The target is Protein accelerated cell death 6 from Quercus.

Target sequence: MDVGLFNAAISGNDSFFEEIGGVNLNLKQVTRRGNSVLHVAAKSGKVQIMKKVLDSQPSLLYMENCKGNTALHIAASLGHVDMTKRLISCAKDQEAAVKNLLLRKINLGKNTALHEAIRNDHYDIVELLIREDPELASFTNNALESPLFLAY

Starting minibinder sequence: HMSEEEIEEEMIFLGALLKIAVASAELRRRVKREVEERKGREITDEELQEEIKRRNPKLYRFVFKKIEEFLN

The predicted pose of the binder on its target:
């Protein structure tokens, strides 16, 4: 991944995208672990670049890293409440159906973002996700049965 | 004071939290099977419920807190 892009995602440097003028930078490039600029931002909890990145490349919301994690999985796992709110808001801005698809995606461990939040005891994020999509609890026999099981 | 719509949304939210905290019938059966194999005997519903609570006590406390806040 381009070092400038990586550093912008880690630091929340929104002006980086102004400086390059939006030309020819591949926003779909990934790190060795398959992390896009959006995954890196979600890991750092830095929301400042989100609008420019997602306006340019909306598909980043669905990109999965080598573990099958979207940026939402990462934010939920690490307890980044503001990033989680922003990712959901960005998905809703694209379309309501996009929000539901994002919330219901499973990683390679068969976990949704809700599973990751429960597993890591981030109950503010659990509340946020359930209020946004109560049907996440209804995946219980396959995906959501695992939140309590995986906590063991 | 909550509107009728806000009350309905809160009840939907609490119902979903309860589903997560009580565990699915499938998870309960798996835990029961696992504990009974380890102990070599059948366990009561109370023993099963305590084992499920023991595995994630923070989740149970969070859900109970939300229910109490709604009722008060």
């Amino acid at each position: 991944m381009d070092v400038g892009l990586f550093n912008a995602a880690i630091s929340g440097n929104d002006s980086f995208f102004e400086e390059i003028g939006g030309v020819n930078l591949n926003l779909k490039q990934v790190t060795r672990r398959g992390n896009s600029v959006l995954h890196v931002a979600a890991k750092s909890g830095k929301v400042q670049i989100m609008k420019k990145v997602l306006d340019s490349q909306p598909s980043l919301l669905y990109m999965e890293n080598c573990k099958g994690n979207t940026a939402l999985h990462i934010a939920a796992s690490l307890g980044h409440v503001d990033m989680t709110k922003r990712l959901i808001s960005c998905a809703k801005d694209q379309e309501a159906a996009v929000k539901n698809l994002l919330l219901r995606k499973i990683n390679l461990g068969k976990n949704t973002a809700l599973h990751e939040a429960i597993r890591n005891d981030h109950y503010d994020i659990v509340e946020l996700l359930i209020r946004e999509d109560p049907e996440l609890a209804s995946f219980t026999n396959n995906a959501l049965e695992s939140p309590l099981f995986l906590a063991y | 004071h909550m509107s009728e719509e806000e009350i309905e949304e809160e009840m939907i939210f609490l119902g979903a939290l309860l589903k997560i905290a009580v565990a699915s019938a499938e998870l309960r059966r798996r835990v029961k099977r696992e504990v009974e194999e380890r102990k070599g005997r059948e366990i009561t519903d109370e023993e099963l419920q305590e084992e499920i609570k023991r595995r994630n006590p923070k989740l149970y406390r969070f859900v109970f807190k939300k229910i109490e806040e709604f009722l008060n």

Every structure and outcome below is a computed prediction, and none has been measured.

The first step gives the binder isoleucine in place of Phe13, valine in place of Ile20 and leucine in place of Arg55. On the target, Phe13 rests against Glu127, Ile130 and Arg131, Ile20 against Ile118, Ile130 and Ala137, and Arg55 against Tyr152. The variant is predicted to bind much more weakly, so the start remains the running best. The binder shifts: Val20 keeps the same partners, Ile13 trades Glu127 for Pro134, and Leu55 loses hold. Smaller side chains at 13 and 20 may fill the surface around Ile130 less well.

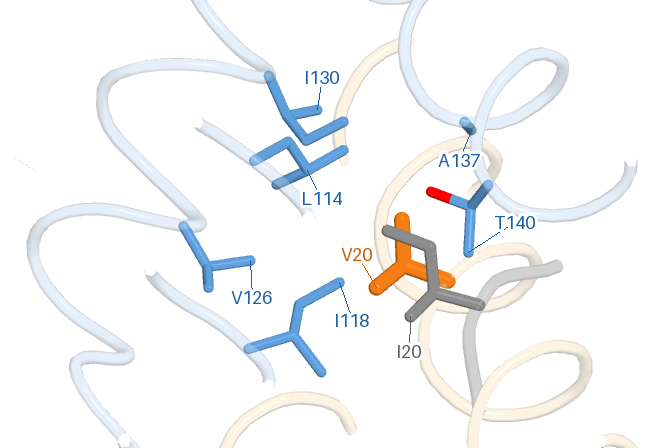
Valine in place of Ile20, with the old side chain gray, the new one orange, and target residues including Ile118, Ile130 and Ala137 blue. The close-ups each come from a single predicted structure, whose polar contacts are dashed; some don't hold up in repeat predictions, and the text doesn't count them.

Next come aspartate in place of Glu51, threonine in place of Ile52 and lysine in place of Arg55. Glu51 has no stable partner, while the Ile52 backbone and Arg55 both meet target Tyr152. The mutations are predicted to be tolerated, without gain, and are not kept. Thr52 only grazes Tyr152 and Lys55 leaves it, but binder Arg54 moves against the ring, perhaps compensating.

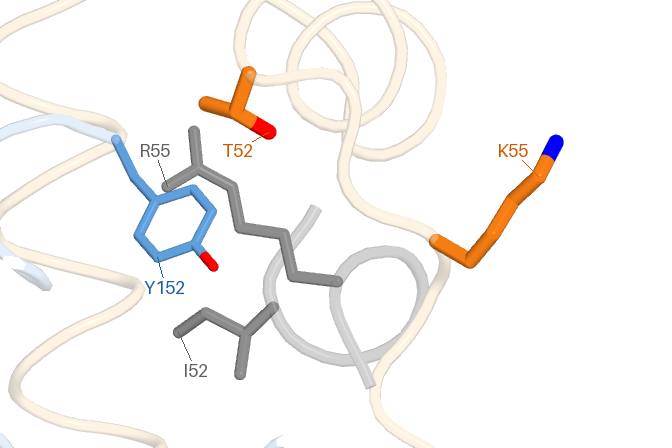
Lysine in place of Arg55 and threonine in place of Ile52 near target Tyr152, with the old binder overlaid on the new pose.

Step three tries threonine in place of Phe13, leucine in place of Ile52 and methionine in place of Arg55, again altering contacts around target Ile130 and Tyr152. The calculation disfavors the set. Thr13 reaches only target Arg131, and neither of the other new residues holds Tyr152. Lost nonpolar contact is a plausible cause.

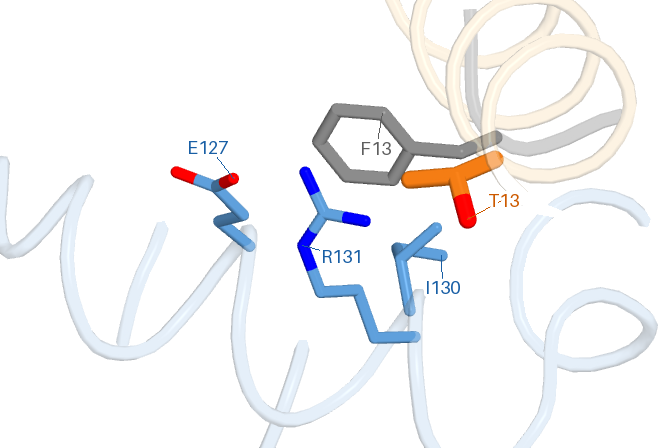
Threonine in place of Phe13, beside target Glu127, Ile130 and Arg131.

Step four puts leucine in place of Glu10, glutamine in place of Glu26 and valine in place of Ile52. Glu10 forms a salt bridge with target Arg131, Glu26 has no lasting contact, and Ile52 makes a backbone hydrogen bond to target Tyr152. This is predicted to be severely damaging. The binder can no longer be placed reliably, so blaming the missing charge pair is only a guess.

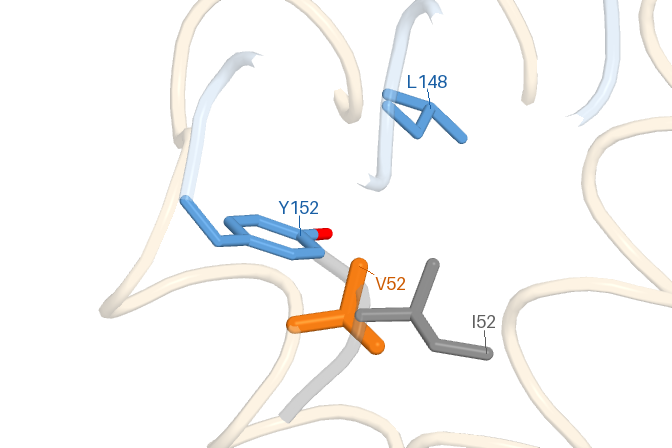
Valine in place of Ile52, overlaid on the earlier pose near target Leu148 and Tyr152.

The fifth step brings arginine in place of Ile12 and leucine in place of both Phe13 and Phe62. These cover target Pro134, the Ile130 patch and Tyr123, respectively. Predicted binding is far weaker, and no trustworthy arrangement emerges. Adding charge at a nonpolar contact while removing two aromatic rings probably costs too much packing.

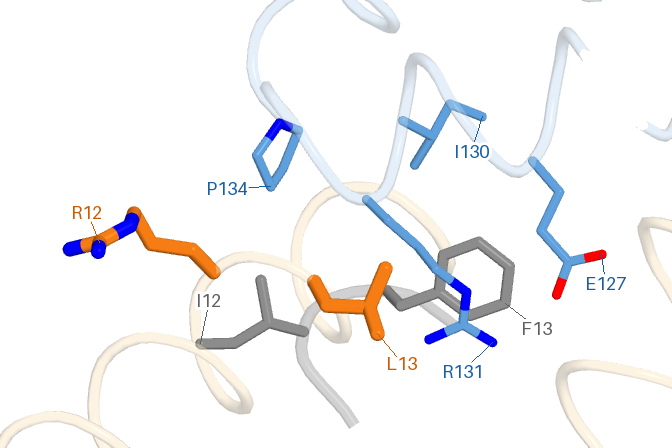
Leucine in place of Phe13 and arginine in place of Ile12, with target Glu127, Ile130, Arg131 and Pro134.

Step six has asparagine in place of Lys19, lysine in place of Arg30 and leucine in place of Phe62. Lys19 touches target Ala137 and hydrogen-bonds to Ser138, Arg30 has no regular partner, and Phe62 lies against target Tyr123. The calculation strongly disfavors the variant and leaves its position uncertain. Leucine may be a poor substitute for a ring beside Tyr123.

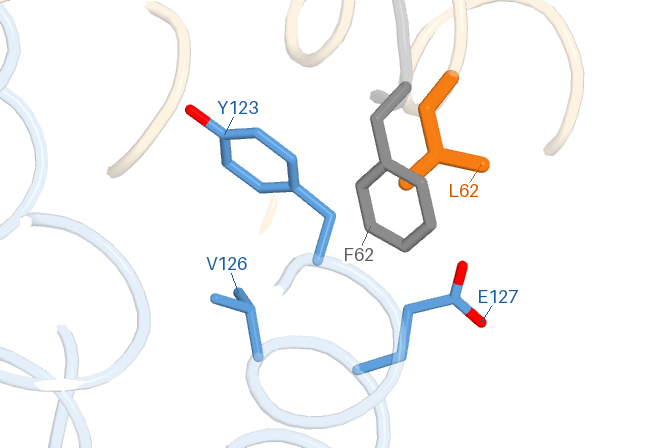
Leucine in place of Phe62, near target Tyr123, Val126 and Glu127.

Step seven introduces leucine in place of Ile20, glutamine in place of Val22 and glutamate in place of Leu27. Ile20 sits on target Ile118, Ile130 and Ala137, loop residue Val22 has no lasting contact, and Leu27 meets target Phe149. The design is predicted to bind more tightly and becomes the running best, with all three mutations carried forward.

Leu20 exchanges target Ile130 for Pro147, and Gln22 brushes target Ser146 and Leu148. Glu27 keeps Phe149, adds Glu145, and hydrogen-bonds to both the backbone and side chain of Ser146. Glutamate likely suits this target loop because its carbon stem can lie against a ring while its tip accepts hydrogen bonds, although its contribution is not isolated.

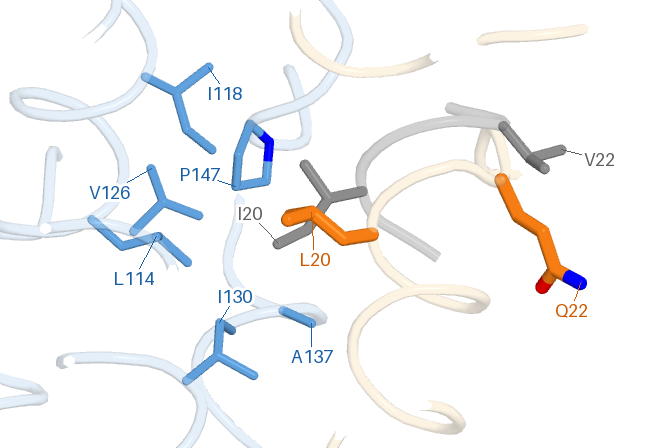
Leucine in place of Ile20 and glutamine in place of Val22, with target Ile118, Ile130, Ala137 and Pro147.

Step eight places lysine in place of Glu27, proline in place of Arg55 and glutamine in place of Leu59. Glu27 holds target Ser146, Arg55 now leans on target Phe149, and Leu59 nestles among target Ile118, Tyr123 and Leu148. Much weaker binding is predicted, with no dependable placement. Each mutation could contribute: lysine cannot accept glutamate's hydrogen bonds, proline disrupts helices, and glutamine brings polarity to a greasy site.

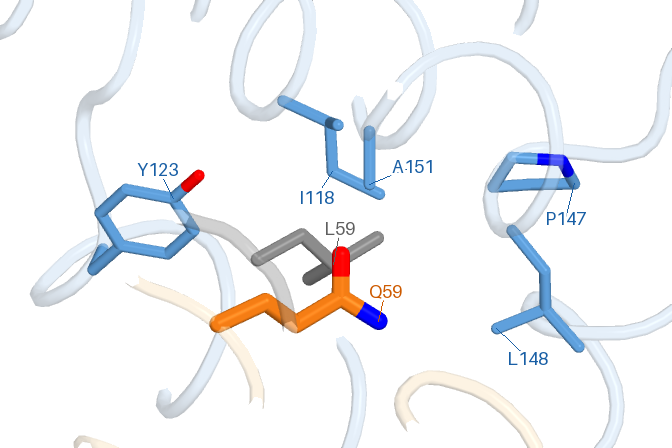
Glutamine in place of Leu59, among target Ile118, Tyr123 and Leu148.

The ninth step combines isoleucine in place of Arg30, tyrosine in place of Leu59 and leucine in place of Phe62. Arg30 skims target Glu145 and Phe149, while the other two press on target Tyr123. The result is heavily disfavored by the calculation. Its contacts are unresolved, but a bulkier residue at 59 and a lost ring at 62 may spoil the fit around Tyr123.

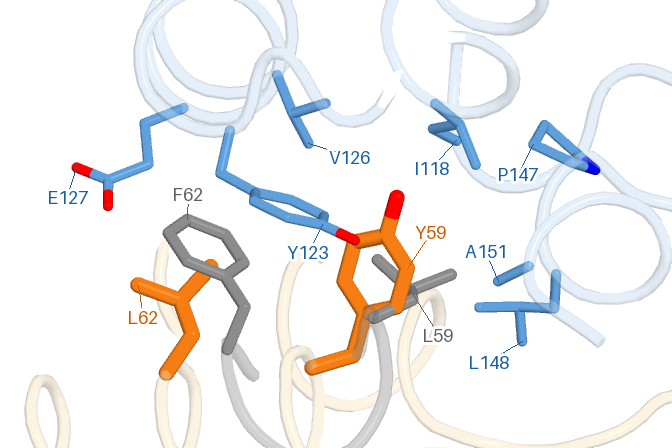
Tyrosine in place of Leu59 and leucine in place of Phe62, around target Ile118, Tyr123 and Leu148.

Step ten uses aspartate in place of Phe13, leucine in place of Asn56 and isoleucine in place of Phe62. The rings cover target Ile130 and Tyr123, and Asn56 hydrogen-bonds to the backbone of target Leu148. The set is predicted to be very damaging, and no convincing complex forms. Charge beside Ile130 and the loss of asparagine's amide are both likely liabilities.

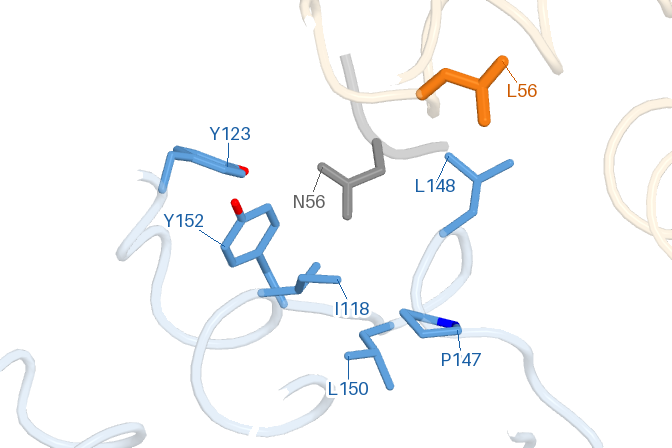
Leucine in place of Asn56, overlaid on the earlier pose near target Pro147 and Leu148.

Step eleven tests leucine in place of Ala21, lysine in place of Arg33 and aspartate in place of Glu69. Ala21 lightly touches target Leu148, and the others have no persistent contact. These mutations are predicted to be advantageous, and all three join the running best. Leu21 still only grazes Leu148, while Lys33 and Asp69 remain unengaged. Elsewhere, binder Gln22 gains a backbone hydrogen bond to target Ser146, and Lys19 eases off target Ala137. The mutated residues' own contacts do not explain the gain.

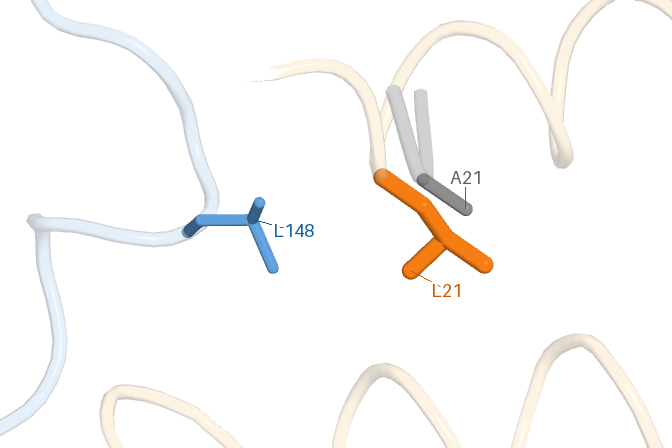
Leucine in place of Ala21, beside target Leu148.

The twelfth step puts leucine in place of both Lys19 and Lys39, and glutamate in place of Arg38. Only Lys19 reaches the target, faintly, at Ala137 and Ser138. The variant is predicted to bind more weakly. Leu19 gains contact with target Ser138 and Asn141, but the binder moves and loses contacts with target Ser146, Pro147 and Phe149, which probably matter more.

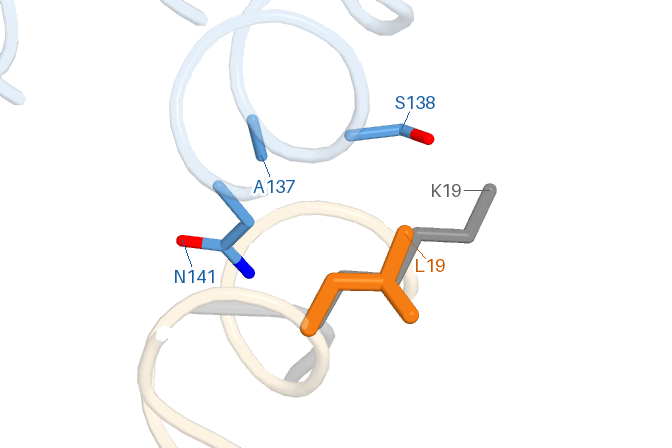
Leucine in place of Lys19, near target Ala137, Ser138 and Asn141.

Step thirteen has isoleucine in place of both Arg30 and Tyr60, and alanine in place of Leu59. On the target, Arg30 brushes Phe149, Tyr60 rests on Leu148, and Leu59 holds Tyr123. The calculation disfavors this by a wide margin. Ala59 still touches Tyr123, but neither isoleucine engages and the binder slides. The smaller side chains at 59 and 60 may leave its fourth helix poorly supported.

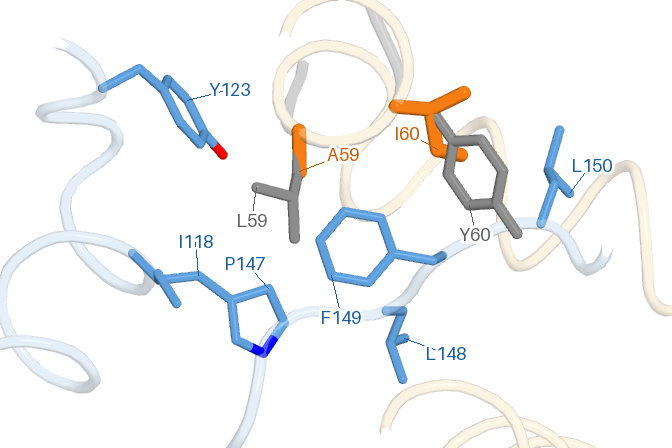
Alanine in place of Leu59 and isoleucine in place of Tyr60, with target Tyr123, Leu148 and Phe149.

Next are methionine in place of Phe13, tryptophan in place of Leu17 and leucine in place of Lys58. Phe13 and Leu17 share target Ile130, while Lys58 pairs with target Asp121 and lies along Tyr123. Predicted binding falls sharply, and the binder finds no clear position. Crowding by tryptophan and a lost salt bridge are possible reasons.

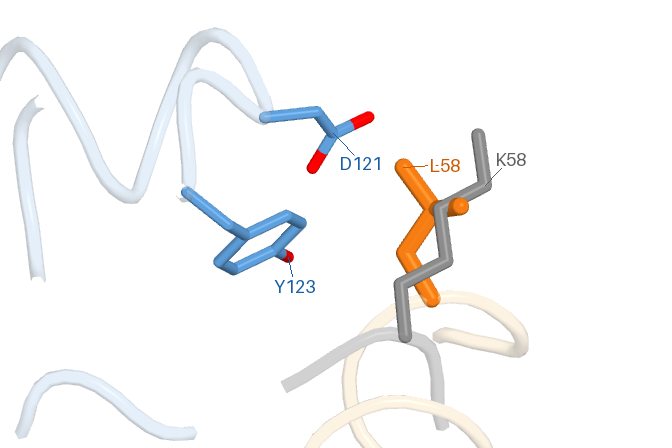
Leucine in place of Lys58, overlaid on the earlier pose beside target Asp121 and Tyr123.

Step fifteen tries glutamine in place of Lys19, isoleucine in place of Gln22 and glutamate in place of Arg38. Lys19 skims target Ala137 and Ser138, the Gln22 backbone bonds to target Ser146, and Arg38 is unengaged. Weaker binding is predicted. Gln19 settles on Ala137, but Ile22 loses the hydrogen bond and binder Ala23 leaves target Phe149. A branched side chain may reshape this binder loop.

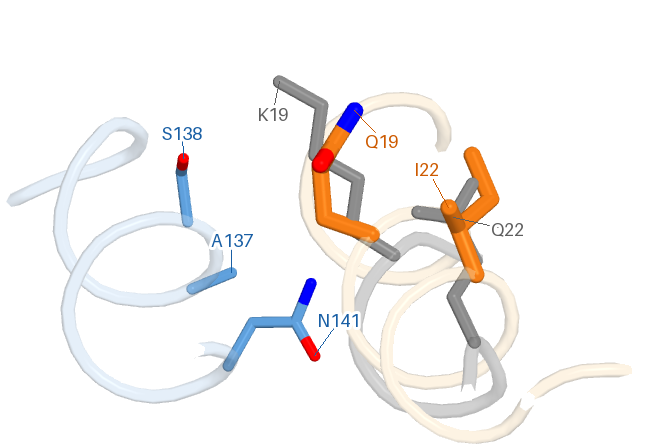
Glutamine in place of Lys19 and isoleucine in place of Gln22, with target Ala137, Ser138 and Asn141.

Step sixteen brings leucine in place of Phe13, serine in place of Ala16 and methionine in place of Glu27. Their respective target partners are the Ile130 patch, Pro134, and Ser146 with Phe149. The combination is predicted to be highly damaging. Leu13 keeps the same neighbors and Ser16 bonds to the Pro134 backbone, but Met27 loses Ser146 and scarcely reaches Phe149. A looser hold on that target loop is a likely contributor.

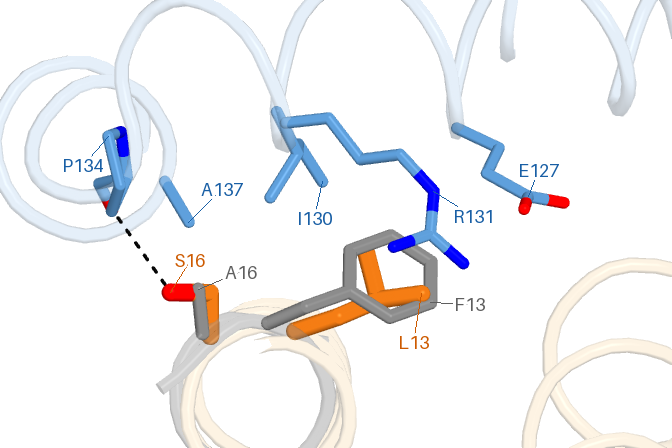
Leucine in place of Phe13 and serine in place of Ala16, near target Ile130, Arg131 and Pro134.

Step seventeen introduces lysine in place of Glu10, valine in place of Ile12 and glutamate in place of Leu59, residues that meet target Arg131, Pro134 and Tyr123, respectively. The design is predicted to bind far more weakly. Val12 keeps Pro134 and Glu59 hydrogen-bonds to Tyr123, but Lys10 loses the salt bridge. That loss, along with a charge beside nonpolar target Leu148, probably accounts for the decline.

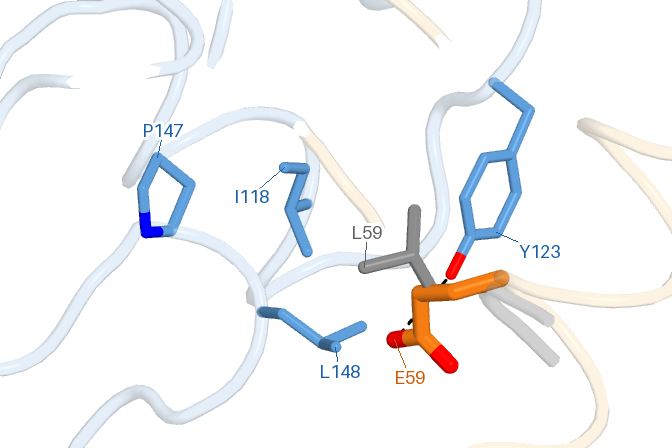
Glutamate in place of Leu59, among target Ile118, Tyr123, Pro147 and Leu148.

The overall best is the design from step eleven, which is predicted to bind much more tightly than the start and has a confidently modelled interface. It carries Leu20, Gln22 and Glu27 from step seven, plus Leu21, Lys33 and Asp69.

Final sequence: HMSEEEIEEEMIFLGALLKLLQASAEERRRVKKEVEERKGREITDEELQEEIKRRNPKLYRFVFKKIEDFLN

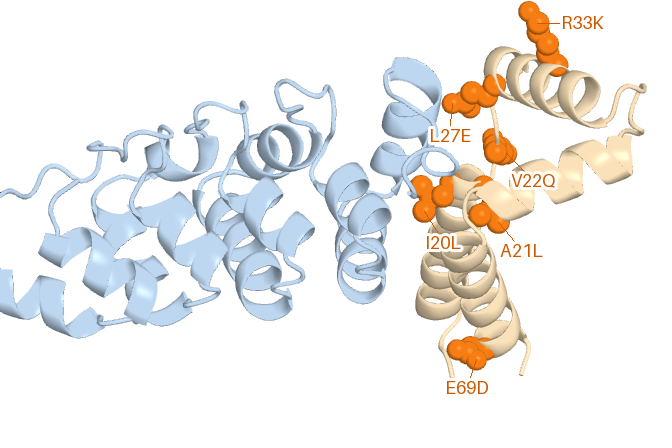
The whole final complex, with the target pale blue, the binder pale orange, and side chains that differ from the start as orange spheres.

The predictions favor a binder that covers the target's helices with nonpolar side chains: Phe13 and Leu17 on target Ile130, Ile12 and Ala16 on Pro134, Leu20 among Ile118, Ala137 and Pro147, and Leu59 and Phe62 on Tyr123. Complementary charges border this surface, with binder Glu10, Lys58 and Lys66 pairing with target Arg131, Asp121 and Glu127. The target loop appears to want both hydrogen bonds and packing, from Glu27 and the Gln22 backbone at target Ser146, Ala23 and Glu27 at Phe149, and Asn56 and Tyr60 at Leu148.

The calculation disfavors every variant that replaces binder Glu10, Phe13, Leu59 or Phe62, as well as those that give up hydrogen bonds to target Ser146. Because the mutations came in groups, these are patterns and do not prove the role of any single residue. They argue for keeping the aromatic rings, avoiding charge at nonpolar contacts, and checking what a new contact costs elsewhere in the interface.